Client: The target is N-alpha-acetyltransferase 38, the NatC auxiliary subunit, from Saccharomycetaceae.

Target sequence: MDILKLSDFIGNTLIVSLTEDRILVGSLVAVDAQMNLLLDHVEERMGSSSRMMGLVSVPRRSVKTIMIDKPVLQELTANKVELMANIV

Starting minibinder: MEEEVDVSSRVPVDVIEGGERRAREMEFDVTVRVPASASPEEVEREIALEILRLIRKKLEEEEN

Here is the predicted structure of the unmutated complex.
């Protein structure tokens, strides 16, 4: 939604696609103004195989798509909507 | 007046370099200055932001 920005997802799992066959799944620990990402506890998936990585930096130019678990998105959106409703 | 402290760490990071290439392994010495009252989460966030800054600086230097 327009009310959420990428930094709102810090501490949550992101699924980051690098290519159609190569994705990273990890916890977002930092993002900068250019949308460069730092992920931790990263699992790299390539086709049917996977490997574990630790702390991984993903430059913006390498990011194809960012996906977020729907329950996490719904929770964060609801928290933002509740805050806005209390302000008017 | 709140006292500040230095927190230092040596942090290994895998840096993604384009599509199908292997990640590049880097290691950074990170020092951040935080309030003595900073929570562990605040310290970790400051370290993470500094890591991103150092990675960007390193990659920009290599393009010259």
């Amino acid at each position: 939604m327009d009310i959420l920005k990428l930094s709102d997802f810090i501490g949550n799992t992101l699924i980051v696609s690098l290519t159609e066959d190569r994705i990273l799944v990890g916890s977002l620990v930092a993002v900068d103004a250019q949308m460069n990402l730092l992920l931790d506890h990263v699992e790299e998936r390539m086709g049917s195989s996977s490997r574990m990585m630790g702390l991984v930096s993903v430059p913006r130019r390498s990011v194809k798509t960012i996906m977020i678990d729907k329950p996490v998105l719904q929770e964060l959106t609801a928290n933002k909507v509740e805050l806005m409703a209390n302000i008017v | 007046m709140e006292e500040e402290v230095d927190v230092s760490s040596r942090v290994p990071v895998d840096v993604i370099e384009g599509g199908e290439r292997r990640a590049r392994e880097m290691e950074f010495d990170v020092t951040v200055r935080v309030p003595a009252s900073a929570s562990p989460e605040e310290v970790e966030r400051e370290i993470a932001l500094e890591i991103l800054r150092l990675i960007r600086k390193k990659l920009e230097e290599e393009e010259n």

Consultant: Every structure and binding outcome here is a computed prediction, not a measurement.

Client: Is the binder design with I16T and L52G beneficial, detrimental, or neutral?

Consultant: Highly detrimental, by prediction. Binder I16, on the first strand, lies against target L18, L24, V56 and V58, while L52, on the binder's helix, covers target A30, V31, N36 and L38. No reliable pose emerges, plausibly because both patches lose hydrophobic bulk. The start remains the running best.

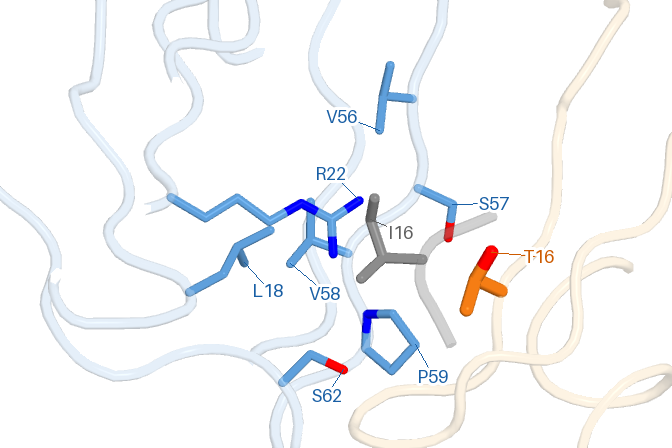
I16T overlaid on the earlier pose, old side chain gray and new orange, with target residues including L18, V56 and V58 in blue. Only one of the repeated predictions is pictured each time, with dashes for its possible hydrogen bonds; some don't hold up in repeat predictions, and the text doesn't count them.

Client: What is expected of A23P with R56Q, relative to the running best?

Consultant: Likely improved binding. Binder loop residue A23 only grazes target R22 and M53, whereas proline rests on M53. Helix position 56 trades a hydrogen bond to target Q34 for packing against N36, and binder E20 gains a backbone hydrogen bond to target R22. Either replacement could be responsible, and both carry forward.

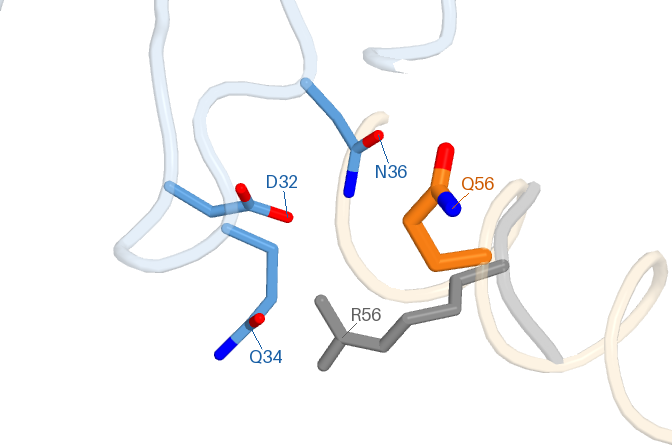
R56Q with target D32, Q34 and N36.

Client: Do I16L, E17D and I51Q strengthen the binder's hold?

Consultant: No, predicted binding gets much weaker, with no dependable pose. Leucine reshapes the strand's hydrophobic anchor, and glutamine puts a polar group where binder I51 meets target L38. These seem likelier causes than shortening binder E17, which only brushes target S62.

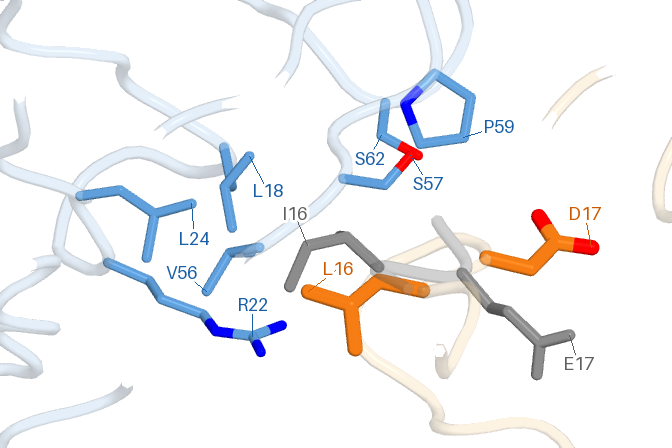
I16L and E17D overlaid on the earlier pose, with target L18, L24, V56 and S62.

Client: Do P12Y and R21L compromise recognition of the target?

Consultant: No, predicted recognition is essentially unaffected. Binder position 12 skims target L55 either way. In the loop, L21 gains packing on target M46 and a backbone hydrogen bond to target R22, but binder V15 leaves target S57. The changes may offset each other, and neither replacement is kept.

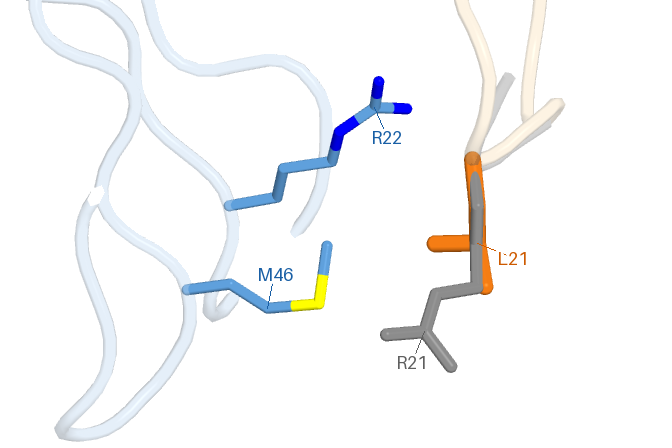
R21L with target R22 and M46.

Client: Which label fits G18Y with L52Y: beneficial, detrimental, or neutral?

Consultant: Strongly detrimental in the prediction, which finds no convincing pose. Binder G18 makes a backbone hydrogen bond to target S62, and binder L52 fits against target A30, V31, D32 and N36. Tyrosine may be too bulky at either site.

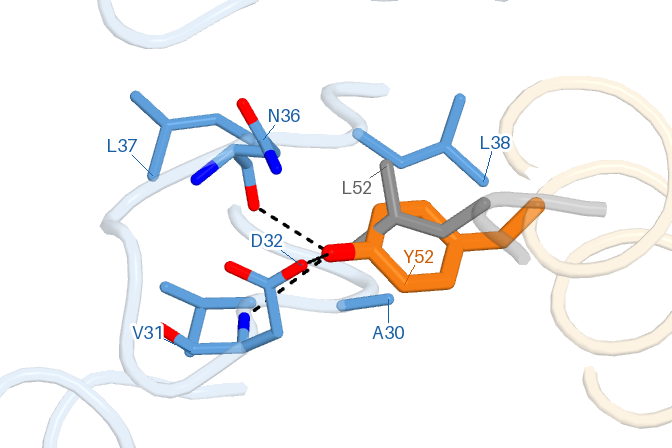
L52Y with target A30, V31, D32 and N36.

Client: How should G19E with L52V compare with the running best?

Consultant: Binding is likely impaired. Binder G19 has no stable contact, and glutamate there approaches target E20, inviting repulsion. The shorter valine at 52 touches target D32 and L38 but loses A30, V31 and N36. Either effect could account for the decline.

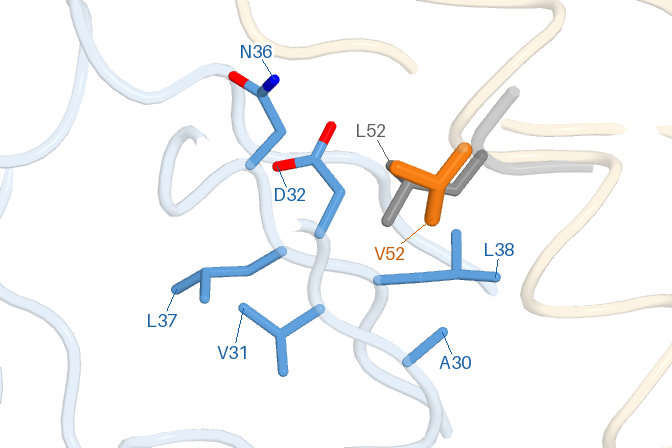
L52V with target A30, V31, D32, N36 and L38.

Client: Do V15I, I16L and L52F tighten the hold on the target?

Consultant: No, modelled binding gets far weaker. On the binder strand, position 15 loses target P59, and position 16 loses target L18 and V58. Phenylalanine at 52 adds target L37 and L38, but binder I51 shifts from target L38 to L55. The ring's wider reach may come at the expense of fit elsewhere.

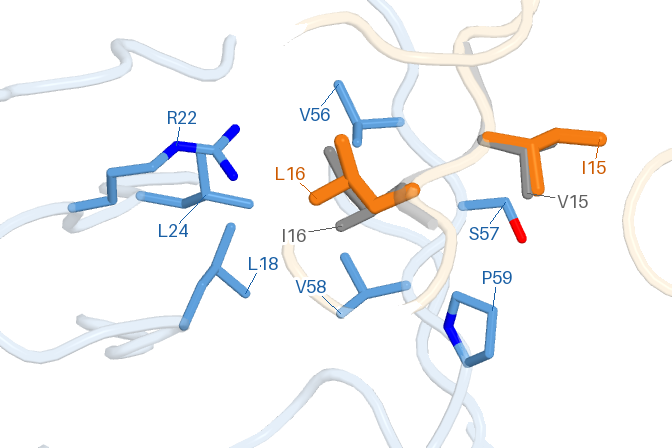
I16L and V15I with target L18, L24, V58 and P59.

Client: Is recognition compromised by A48Y with Q56L?

Consultant: Yes, severely, according to the prediction, and no trustworthy pose remains. On the binder helix, small A48 sits against target V29, where tyrosine may not fit. Leucine at 56 also removes a polar partner for target N36.

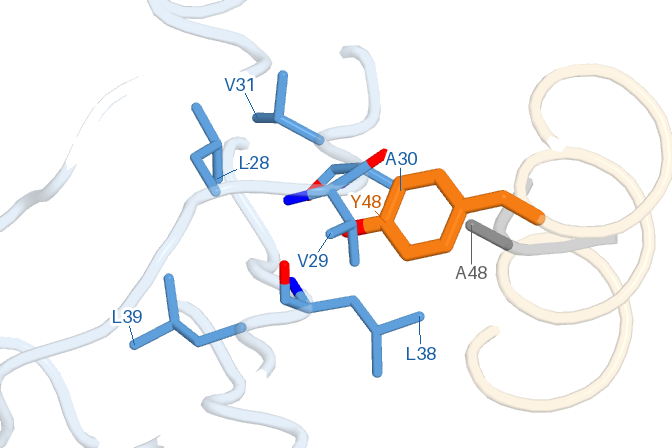
A48Y overlaid on the earlier pose, with target V29, A30 and L38.

Client: Choose a label for P12A, E20W and A48E: beneficial, detrimental, or neutral.

Consultant: Detrimental to predicted binding. Binder position 12 stays marginal, while tryptophan at 20 loses the backbone hydrogen bond to target R22. Glutamate at 48 keeps target V29 and adds L38, but placing a charge against those hydrophobic side chains is probably costly.

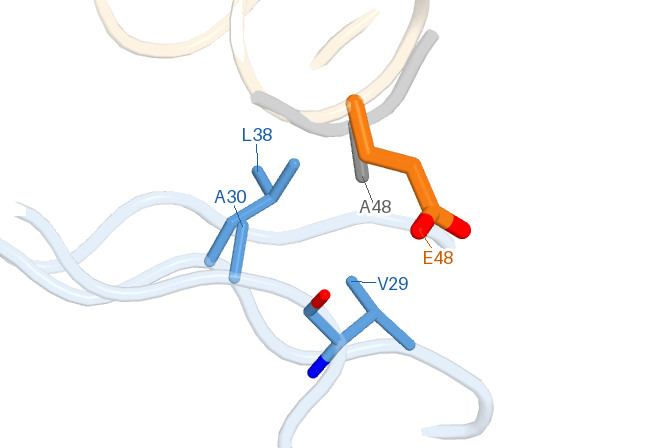
A48E with target V29, A30 and L38.

Client: What is the expected outcome of I16Q with E20S?

Consultant: Likely comparable to the running best. Binder Q16 loses target L24 and V56 but retains L18, V58 and its backbone pairing with S57, and makes a backbone hydrogen bond to target S62. Serine at 20 preserves the bond to target R22. New backbone bonds from binder G19 and R21 to target T19 and R51 may compensate for lost packing. Neither replacement is kept.

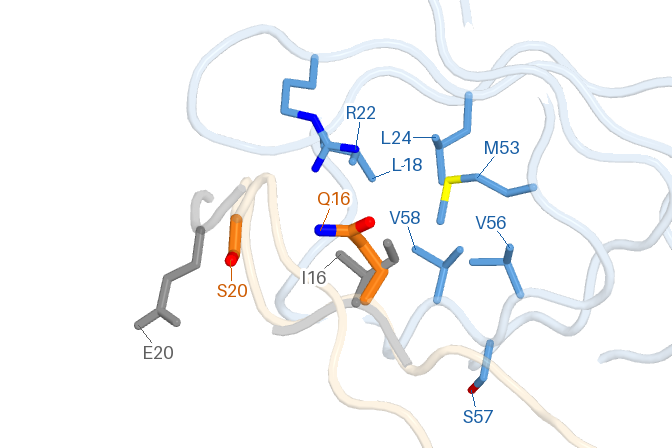
I16Q and E20S with target L18, R22, L24, V56 and V58.

Client: Do G18P and R21P strengthen binding?

Consultant: Yes, they strengthen predicted binding. Binder position 18 exchanges a backbone hydrogen bond to target S62 for packing on target R61, while position 21 still only grazes target R22. Prolines restrict the backbone, so the pair may hold this loop in a suitable shape. Both join the running best.

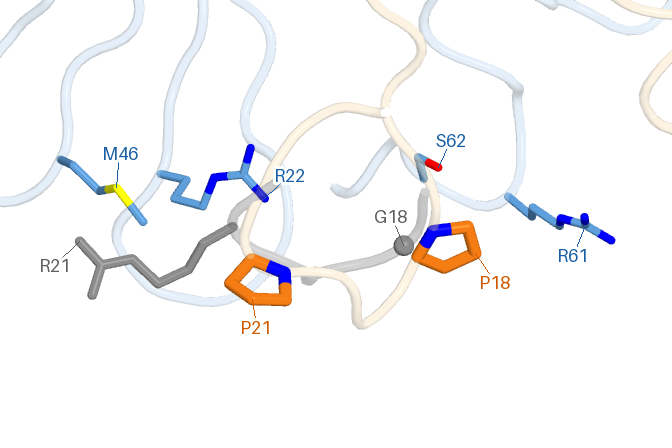
G18P and R21P with target R22, M46, R61 and S62.

Client: Do D14M and P18W compromise recognition?

Consultant: No, modelled recognition is about the same. Binder M14 keeps the backbone pairing with target L55 and S57 and adds target V56 to its M53 contact. Tryptophan at 18 rests on target R61, as proline does. Binder I16 gains target P59 but loses L18 and its bond to S62. The running best stands.

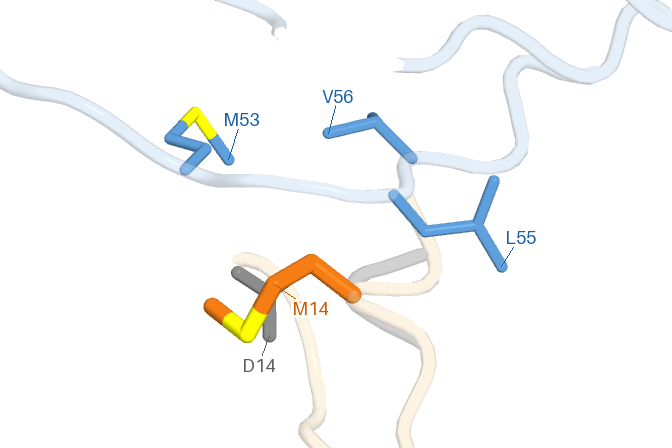
D14M with target M53, L55 and V56.

Client: Are M1N, E46A and I55V together beneficial, detrimental, or neutral?

Consultant: Beneficial, as computed, and all three carry forward. Binder positions 1 and 46 have no lasting target contact before or after, and helix position 55 meets target S57 with either side chain. Binder V13 loses target V56, and binder Q56 loses a hydrogen bond to target N36. The contacts do not explain this gain.

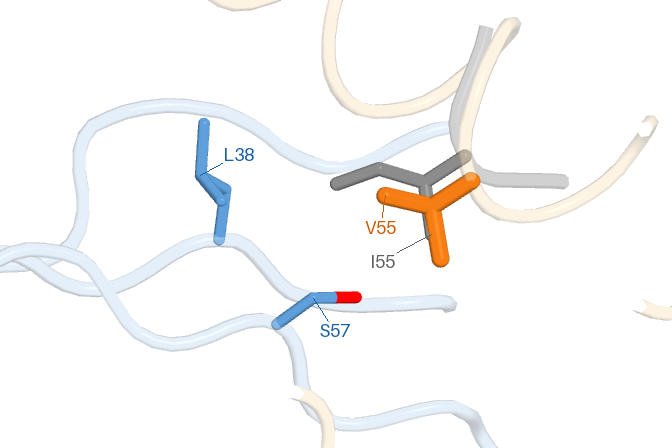
I55V with target L38 and S57.

Client: How are P21E, P23Q and E63W expected to fare against the running best?

Consultant: Binding is likely impaired. Binder E21 and Q23 both form hydrogen bonds to target R22, but position 23 stops packing against target R51. Helix position 63 only brushes target R61 either way. Removing two prolines may loosen the loop more than the new bonds repay.

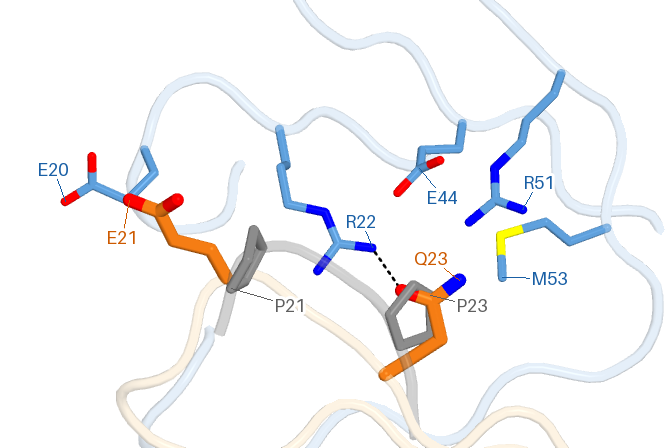
P23Q and P21E with target R22, R51 and M53.

Client: Do V32I, E44R and A48G give a stronger hold?

Consultant: No, predicted binding stays roughly where it is, so none is kept. Binder positions 32, on the second strand, and 44, on the helix, make no persistent contact in either form. Glycine at 48 gives up target V29 and just skims A30 and L38, suggesting that alanine's contact contributes little.

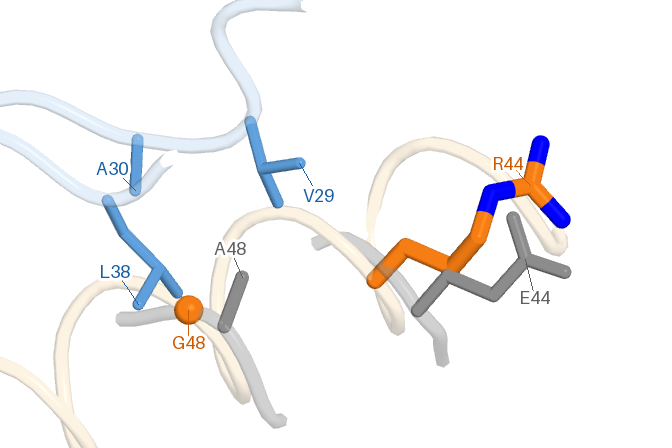
A48G and E44R with target V29, A30 and L38.

Client: Does recognition suffer with R22E, P23Q and Q56F in the binder?

Consultant: Yes, predicted recognition suffers greatly. Binder position 22 loses its faint contact with the target's own R22. Glutamine at 23 replaces packing on target R51 with a hydrogen bond, and phenylalanine at 56 sets a nonpolar ring against polar target N36. A looser loop or that mismatch could be responsible.

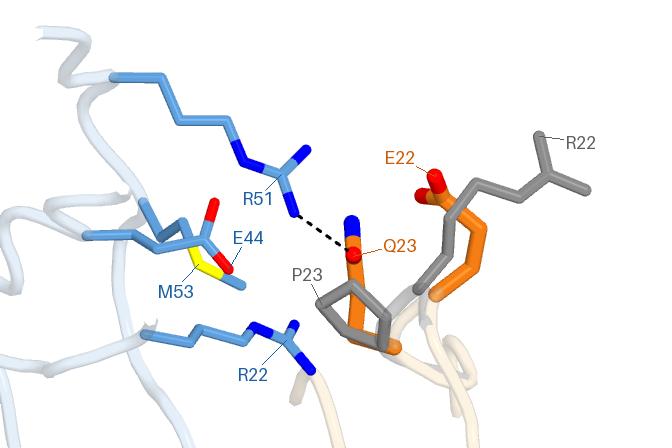
P23Q and R22E with target R22, R51 and M53.

Client: What binding do you expect from E17L with E60A?

Consultant: Likely comparable to the running best, which stays. Binder E17 only grazes target S62, and leucine adds just glancing contact with target P59 and R61. Helix position 60 has no steady partner either way. Binder E20 loses its backbone bond to target R22 without evident cost.

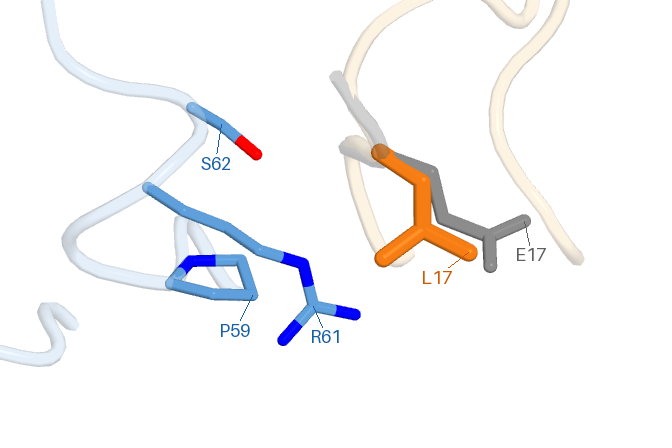
E17L with target P59, R61 and S62.

Client: Does pairing E17L with A48G strengthen the hold?

Consultant: No, computed binding stays about level. Binder L17 again skims the surface, G48 releases target V29, and the bond from binder E20 to target R22 disappears. Both contacts appear dispensable, but neither replacement carries forward.

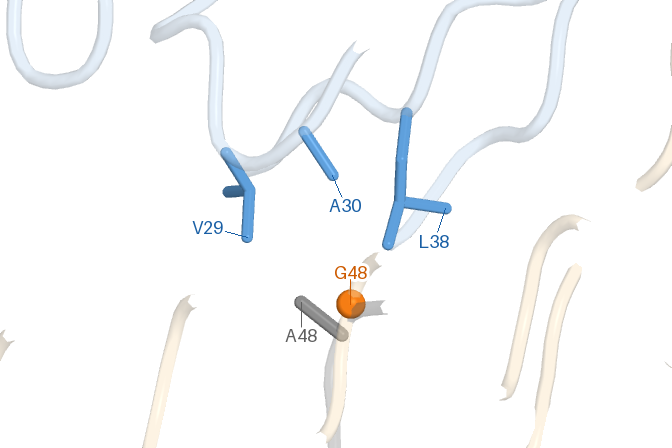
A48G with target V29, A30 and L38.

Client: Do V13I and E17Q compromise recognition?

Consultant: Yes, predicted recognition is compromised. Binder strand position 13 adds target L38 and V56 to L55 and S57, while position 17 still only brushes target S62. Binder Q56 gains a hydrogen bond to target N36, but binder I16 loses its backbone bond to target S62. The larger isoleucine may nudge the strand out of place, though its effect is not isolated.

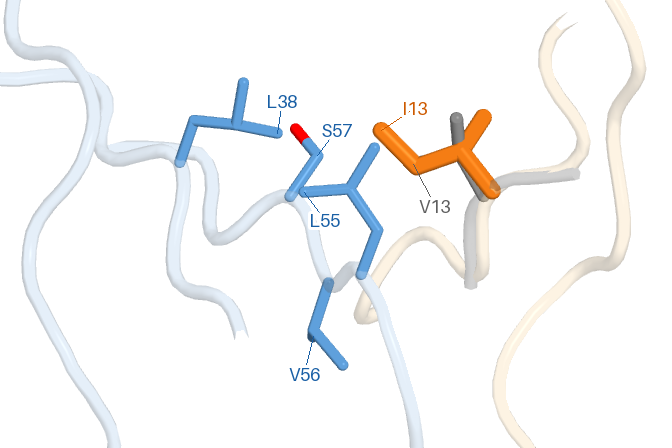
V13I with target L38, L55, V56 and S57.

Client: Which design is best overall?

Consultant: The one carrying M1N, G18P, R21P, A23P, E46A, I55V and R56Q. It is predicted to bind far better than the start, with a confidently modelled interface.

Its sequence is: NEEEVDVSSRVPVDVIEPGEPRPREMEFDVTVRVPASASPEEVERAIALEILRLVQKKLEEEEN

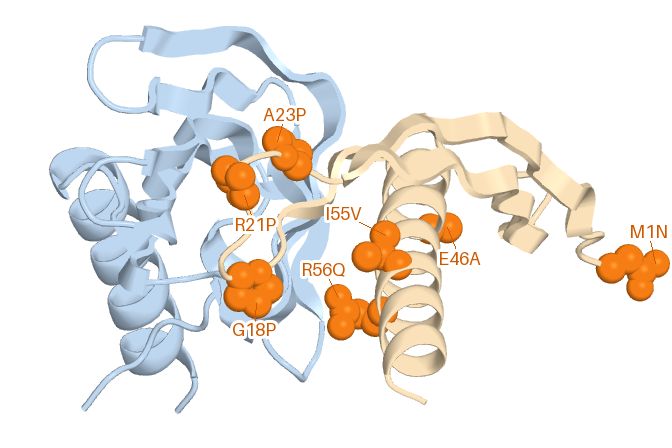
The final complex, with the target pale blue, the binder pale orange and side chains that differ from the start as orange spheres.

Client: What does this target want from a binder?

Consultant: The predictions favor a strand whose backbone, at positions 14 and 16, pairs with target L55 and S57. They favor keeping valines at binder 13 and 15, and isoleucine at 16 against target L18, L24, V56 and V58, although glutamine there is tolerated alongside E20S.

On the binder helix, they favor leucine at 52 against target A30, V31, D32, N36 and L38, isoleucine at 51 against target L38, and a small residue at 48. Binder V55 meets target S57, and polar Q56 meets target N36. In the loop, they favor prolines at 18, 21 and 23, with P18 on target R61 and P23 on target R51 and M53, though tryptophan at 18 is tolerated alongside D14M.

Because replacements come in groups, individual blame is an inference. Still, the predictions argue against resizing binder L52, leucine or threonine at 16, bulk or charge at 48, hydrophobic residues at 56, glutamine at 23, and negative charge near target E20. Fit appears to matter more than simply adding contacts.